# Substitutions in a minibinder against KhpA

The binder covers a mostly helical face of KhpA, a bacterial RNA-binding protein. Leucine, isoleucine, alanine and tyrosine side chains make much of this surface hydrophobic, and charged residues, several of them arginines, lie alongside. The binder is a 94-residue miniprotein that meets this face with two helices.

Target sequence: MTTAAKGDPKVLIEYLAKALVESQGEVFVDVEQEGETTYVNLEVAESDMGRIIGRQGRTAKSLRAILNAAGVRHKTHYELDILD

Starting binder sequence: HLSPKESEEALKEIKTKNAIKGLLIALDGIANELIDVGVKKGLTKDQITEKVFNAIEEISKRVFDFFEVKDEELLKSVIKKAKSKAFRKIMALN

Computed backbone of the complex, before any changes:
């Protein structure tokens, strides 16, 4: 981890997504701040969307839960958007 | 009746427990992907186990660092639980 990347929601989501997909080079994460909300936008290859969502959406729910809990601890509102 | 400070700490504990449950589910998904890749590459069960166990350890440590959770016993428990589940899947391969 670079010094700037420790505790960084972009780096965390990139790492987790790349561990879940087949097309690691198609993983893109963008971070946008609007007021006190930090939006983490995740894109993956269409063929990998099922791996990111998971059965009954459980994997996506897990990613959101991890990010939300970090937000409470970081005193920042994080939102994960999984782009289609 | 909880004081304001005790109420704040109780909320943090609930959010941490939910995040740990989410991490375990995410680790399960990651293990499944690594197992699938290993099988496609013709890796032995021992080789797949090594890759999965290393990933579980590294990912768990990074997530705990991101949460700023300094509970080593909890971290070891998460790693052990995820490894045990992944190992059962690997040993069940044909």
């Amino acid at each position: 981890m670079t010094t700037a990347a420790k505790g960084d929601p972009k780096v965390l989501i990139e790492y987790l997504a790349k561990a879940l997909v087949e097309s690691q080079g198609e993983v893109f994460v963008d971070v946008e701040q609007e007021g006190e909300t930090t939006y983490v936008n995740l894109e993956v290859a269409e063929s990998d969307m099922g791996r990111i969502i998971g059965r009954q959406g459980r994997t996506a729910k897990s990613l959101r839960a991890i990010l939300n809990a970090a937000g409470v601890r970081h005193k920042t509102h994080y939102e994960l958007d999984i782009l289609d | 009746h909880l004081s304001p400070k005790e109420s704040e700490e109780a909320l943090k504990e609930i959010k941490t427990k939910n995040a740990i449950k989410g991490l375990l589910i995410a680790l399960d998904g990651i293990a499944n992907e690594l197992i699938d890749v290993g099988v496609k590459k013709g890796l032995t069960k021992d080789q797949i186990t090594e890759k999965v166990f290393n990933a579980i350890e590294e990912i768990s440590k990074r997530v705990f660092d991101f949460f700023e959770v300094k509970d080593e016993e909890l971290l070891k428990s998460v790693i052990k639980k995820a490894k045990s589940k992944a190992f059962r899947k690997i040993m069940a391969l044909n």

All structures and binding outcomes here are computed predictions, not measurements. Each variant is made from the incumbent, the best design so far, and compared with it.

## Ile25→Lys

Ile25→Lys makes predicted binding no different. In the binder's first helix, Ile25 rests against target Ser62, which the lysine only grazes. Elsewhere, binder Lys41 gains a salt bridge with target Glu22, while binder Lys15 comes near the like charge of target Lys75. These changes may offset one another, and the starting design remains the incumbent.

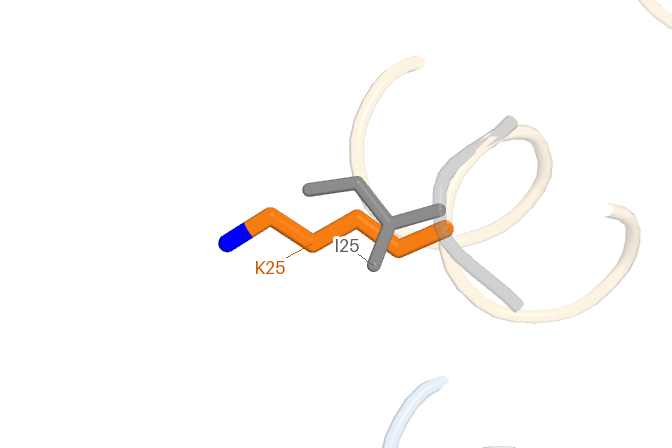
Ile25→Lys, with the old binder laid onto the new pose, the old side chain gray and the new one orange; target residues, blue in the close-ups, are too distant to appear here. These views use one predicted model apiece and draw its polar contacts as dashes; the text follows the consensus of the predictions, so the two can differ.

## Glu68→Asp

If Glu68→Asp is applied to the binder, binding is expected to stay flat. This loop residue only brushes target Arg73, and the shorter acid does the same, so there seems to be little contact to lose. Glu68 stays.

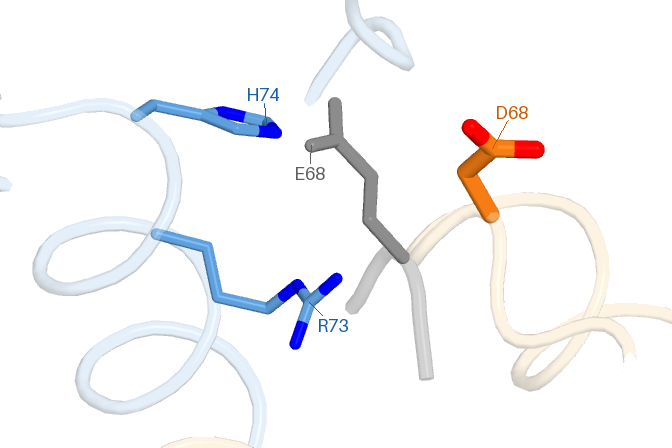
Glu68→Asp with target Arg73 and His74.

## Phe66→Lys

From what the model says, Phe66→Lys likely diminishes binding greatly. Phe66, in the second helix, lies against target Gly7, Asp8, Leu12 and Ala70 and makes a backbone hydrogen bond to target His74. The lysine variant cannot be placed reliably on the target, so its contacts are unknown. A charged amine is probably a poor replacement for an aromatic ring in this largely nonpolar site, and Phe66 is kept.

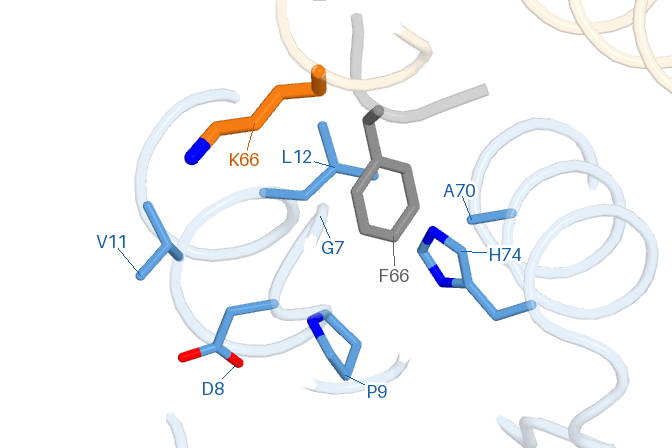
Phe66→Lys among target residues including Gly7, Asp8, Leu12, Ala70 and His74.

## Ile25→Gln

Ile25→Gln leaves modelled binding about the same. The glutamine amide forms a hydrogen bond to target Ser62 in place of the isoleucine's packing. With nonpolar, charged and neutral polar side chains all faring alike, position 25 appears tolerant. The incumbent is unchanged.

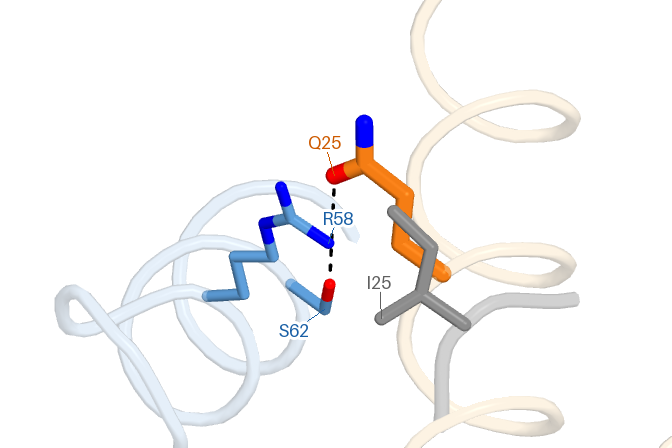
Ile25→Gln with target Arg58 and Ser62.

## Gly29→Tyr

If the binder takes Gly29→Tyr, predicted binding goes down. Gly29, in the first helix, makes only glancing contact with target Leu20, and the tyrosine variant yields no trustworthy arrangement of the complex. A large ring may not fit where the helix passes the target, though no contacts are available to confirm this. Gly29 stays.

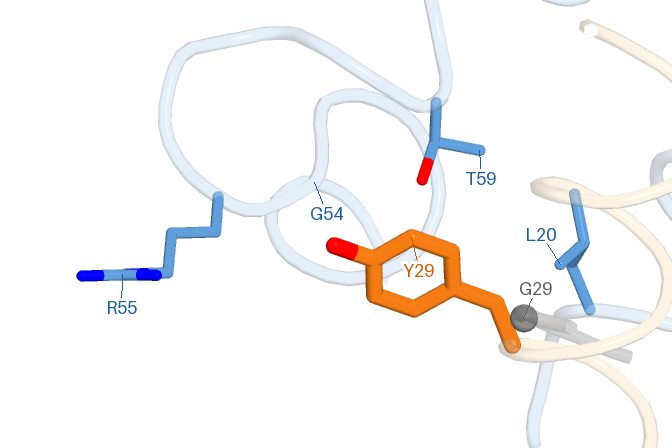
Gly29→Tyr with target Leu20, Gly54, Arg55 and Thr59.

## Ile59→Leu

According to the model, Ile59→Leu likely has no effect on binding. From the second helix, either side chain leans on target Tyr15, as is reasonable for two hydrophobic residues of equal size. Binder Lys15 picks up a contact with target Asn68 without evident benefit, and the substitution is not carried forward.

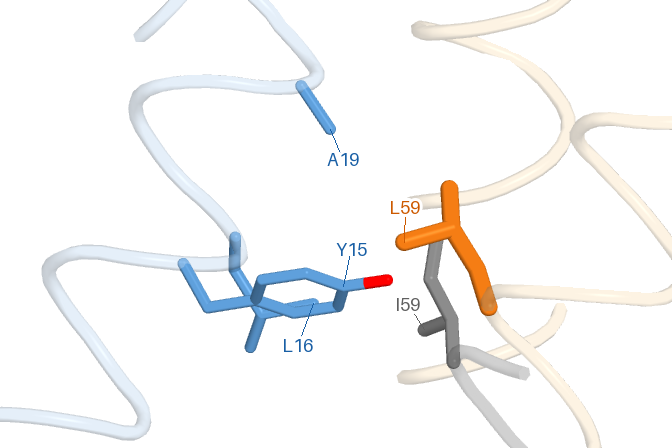
Ile59→Leu with target Tyr15, Leu16 and Ala19.

## Ile59→Ala

Ile59→Ala makes predicted binding much stronger. Alanine still touches target Tyr15, and binder Glu58 now meets that residue too. Farther away, binder Lys15 gains a hydrogen bond to target Asn68 and packing against target Ala69, while binder Phe67 loses contact with target Ala70.

Since leucine behaves like isoleucine, size is the likely factor: a methyl group may leave room for the tyrosine and let the binder settle more favorably across the face. This variant becomes the incumbent.

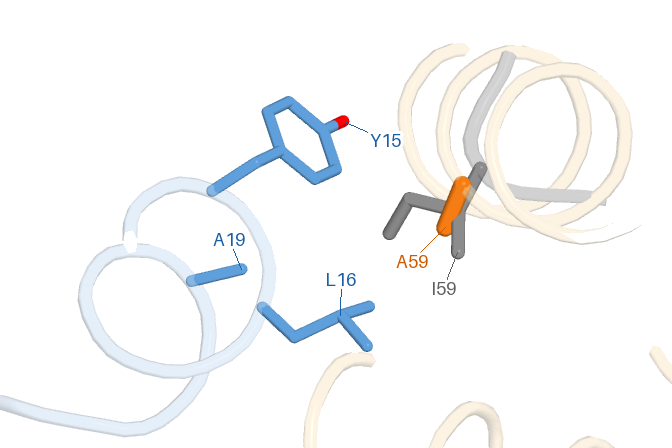
Ile59→Ala with target Tyr15, Leu16 and Ala19.

## Glu33→Asn

If Glu33→Asn is applied, binding is predicted to go up. Glu33, in the first helix, forms a salt bridge with target Arg51 but also sits near the negative charge of target Glu22. Asparagine hydrogen-bonds to target Arg51 and to the backbone of target Ala19 and Val21, and it nestles against target Leu20 and Val21.

Along the same helix, binder Asp36 now forms a salt bridge with target Arg51, while target Glu22 gains packing from binder Val37 and a salt bridge from binder Lys40. Relief of the charge repulsion plausibly lets this stretch engage. The new incumbent carries Ala59 and Asn33.

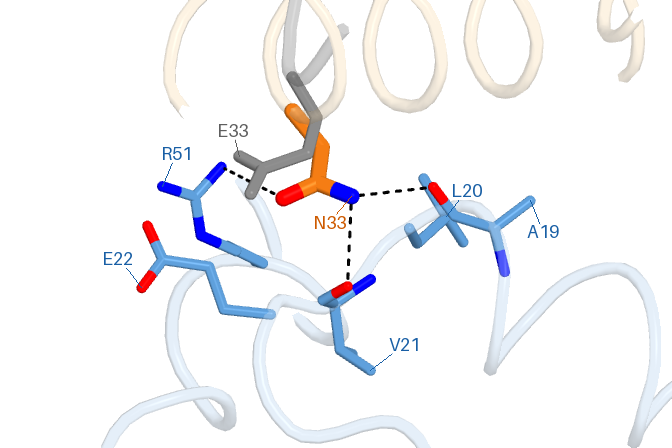
Glu33→Asn with target Ala19, Leu20, Val21, Glu22 and Arg51.

## Gly22→Ser

The model suggests that Gly22→Ser has no real effect on binding. Gly22, in the first helix, skims target Ser62 and Ile66, and serine makes fuller contact with target Ser62. A small side chain seems to fit without adding much, so Gly22 stays.

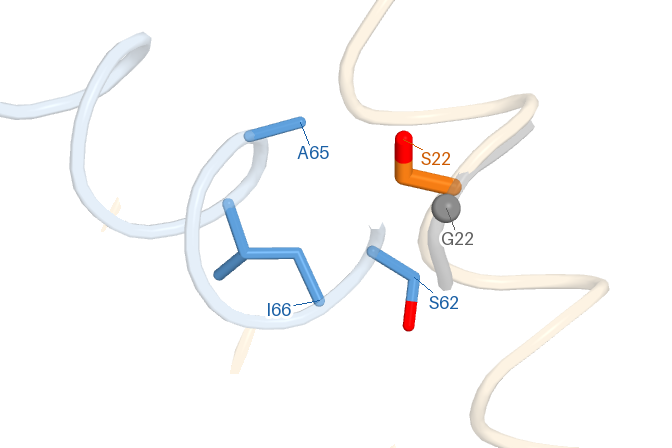
Gly22→Ser with target Ser62, Ala65 and Ile66.

## Glu68→His

Glu68→His makes computed binding no different. In the current incumbent, Glu68 lies against target Arg73. Histidine instead reaches toward the target's N-terminus, hydrogen-bonding to the backbone of Ala5 and touching Lys6. The exchange appears to be an even one, and it is not kept.

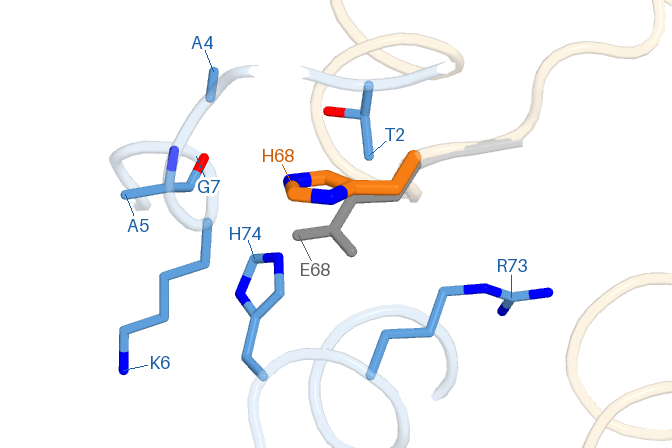
Glu68→His with target residues including Ala5, Lys6, Arg73 and His74.

## Ile30→Val

With Ile30→Val in the binder, predicted binding stays flat. Valine is one carbon smaller but preserves the packing of this first-helix position against target Ala19 and Leu20, which probably explains the tie. Ile30 stays.

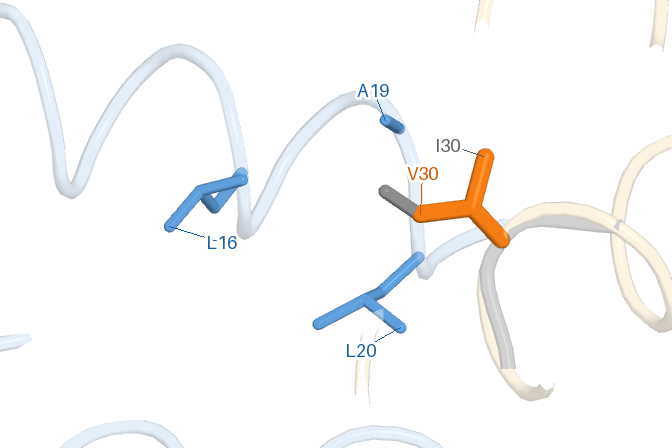
Ile30→Val with target Leu16, Ala19 and Leu20.

## Ile30→Glu

By the model's account, Ile30→Glu likely diminishes binding sharply. Glutamate keeps the contact with target Ala19 but gives up target Leu20. Binder Val37 also parts from target Glu22, and binder Phe66 from target Tyr78. Given that valine is tolerated, the probable cost is taking a carboxylate out of water and setting it on a hydrophobic patch. The incumbent keeps Ile30.

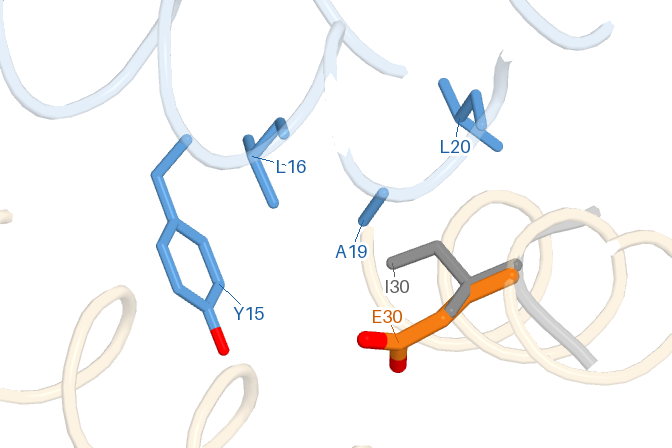
Ile30→Glu with target Tyr15, Leu16, Ala19 and Leu20.

## Glu68→Val

Glu68→Val leaves predicted binding essentially unchanged. Where glutamate rests on target Arg73, valine scarcely reaches it. Aspartate, histidine and valine each tie with glutamate, which suggests that this loop position needs no particular charge or shape. Glu68 stays.

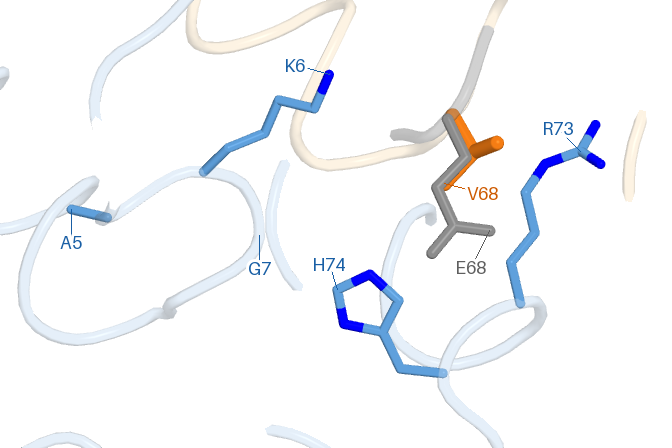
Glu68→Val with target Ala5, Lys6, Gly7, Arg73 and His74.

## Phe67→Ile

If Phe67→Ile is applied, modelled binding goes up. In the incumbent, Phe67 at the end of the second helix contacts target Ala69 and Ala70 and makes a backbone hydrogen bond to target Arg73. Isoleucine retains all of these and adds target Ile66, which the binder's own Ala19 now touches as well.

A compact, branched side chain may fit this nonpolar stretch of target helix better than a broad ring does. Ile67 joins Ala59 and Asn33 in the incumbent.

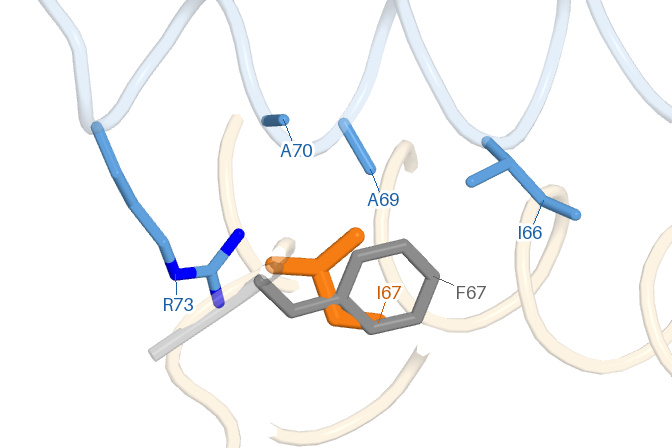
Phe67→Ile with target Ile66, Ala69, Ala70 and Arg73.

## Asn33→Met

From what the model says, Asn33→Met likely has no effect on binding. Methionine loses the asparagine's hydrogen bonds but keeps its packing against target Leu20, Val21 and Arg51, and extends it to target Glu22. Binder Val37 loses its hold on that glutamate, while binder Ala59 regains a contact with target Tyr15 that has lapsed in the incumbent.

The tie suggests that the earlier gain at position 33 owes more to removing the negative charge, or to packing, than to specific hydrogen bonds. Asn33 stays.

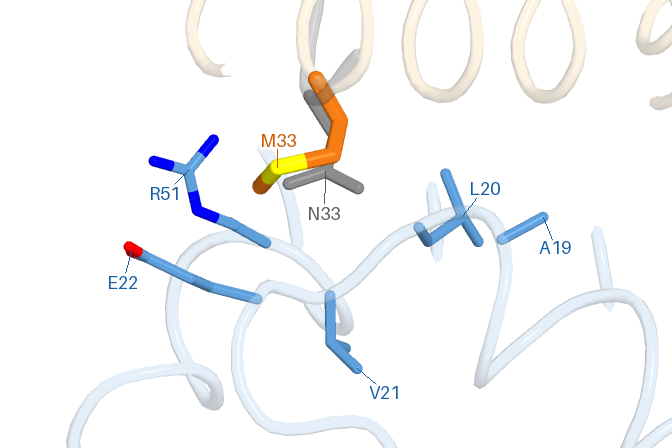
Asn33→Met with target Ala19, Leu20, Val21, Glu22 and Arg51.

## Ala55→Leu

Ala55→Leu makes no appreciable difference to predicted binding. Ala55, in the second helix, hardly reaches target Tyr15, whereas leucine lies against both target Tyr15 and Ala19. However, the backbone hydrogen bond between binder Gly22 and target Ser62 disappears, perhaps cancelling the added packing. Ala55 stays.

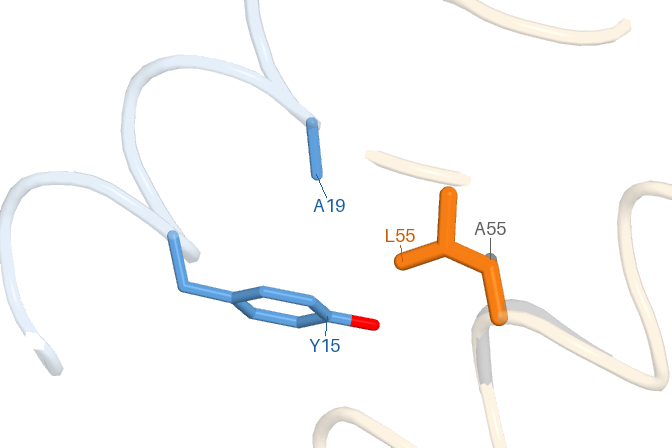
Ala55→Leu with target Tyr15 and Ala19.

## Lys12→Met

If the binder takes Lys12→Met, binding is expected to hold level. Lys12, in the first helix, rests on target Val72, and methionine contacts target Arg73 as well. Binder Thr16 loses its hydrogen bond to that arginine, and binder Ile67 loses contact with target Ala69. Gains and losses appear to balance, and the incumbent stands.

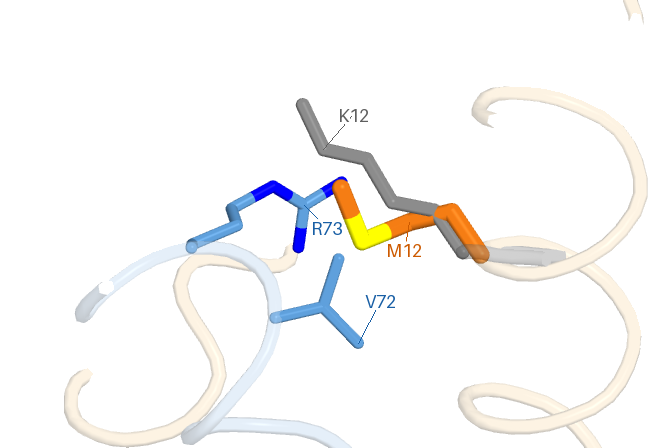
Lys12→Met with target Val72 and Arg73.

## The design with Glu33→Asn, Ile59→Ala and Phe67→Ile

The best design overall carries these three substitutions. It is predicted to bind far better than the start, and its interface is modelled with confidence.

Final binder sequence: HLSPKESEEALKEIKTKNAIKGLLIALDGIANNLIDVGVKKGLTKDQITEKVFNAIEEASKRVFDFIEVKDEELLKSVIKKAKSKAFRKIMALN

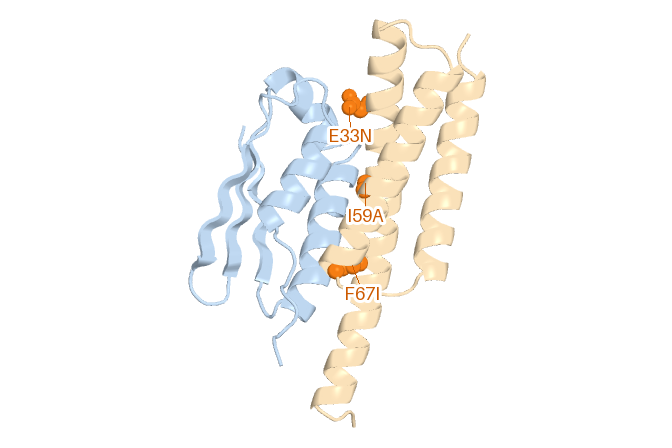
The whole final complex, with the target pale blue, the binder pale orange and the side chains that differ from the start as orange spheres.

## What KhpA wants from a binder

The predictions favor hydrophobic anchors on both binder helices. Phe66 fills a site lined by target residues including Pro9, Leu12, Leu67, Ala70 and Tyr78, while isoleucine or valine at position 30 covers target Ala19 and Leu20. More bulk is not always preferred: alanine outranks isoleucine and leucine at binder position 59, beside target Tyr15, and isoleucine outranks phenylalanine at position 67.

At binder position 33, the model favors a neutral residue such as asparagine or methionine, with binder Asp36 and Lys40 pairing with target Arg51 and Glu22, respectively. Binder positions 25 and 68 accept varied chemistry, and extra local contact at 12, 22 or 55 brings no predicted gain. The predictions argue against an acid at binder position 30 or 33, lysine in place of the ring at 66, and a side chain as large as tyrosine at 29.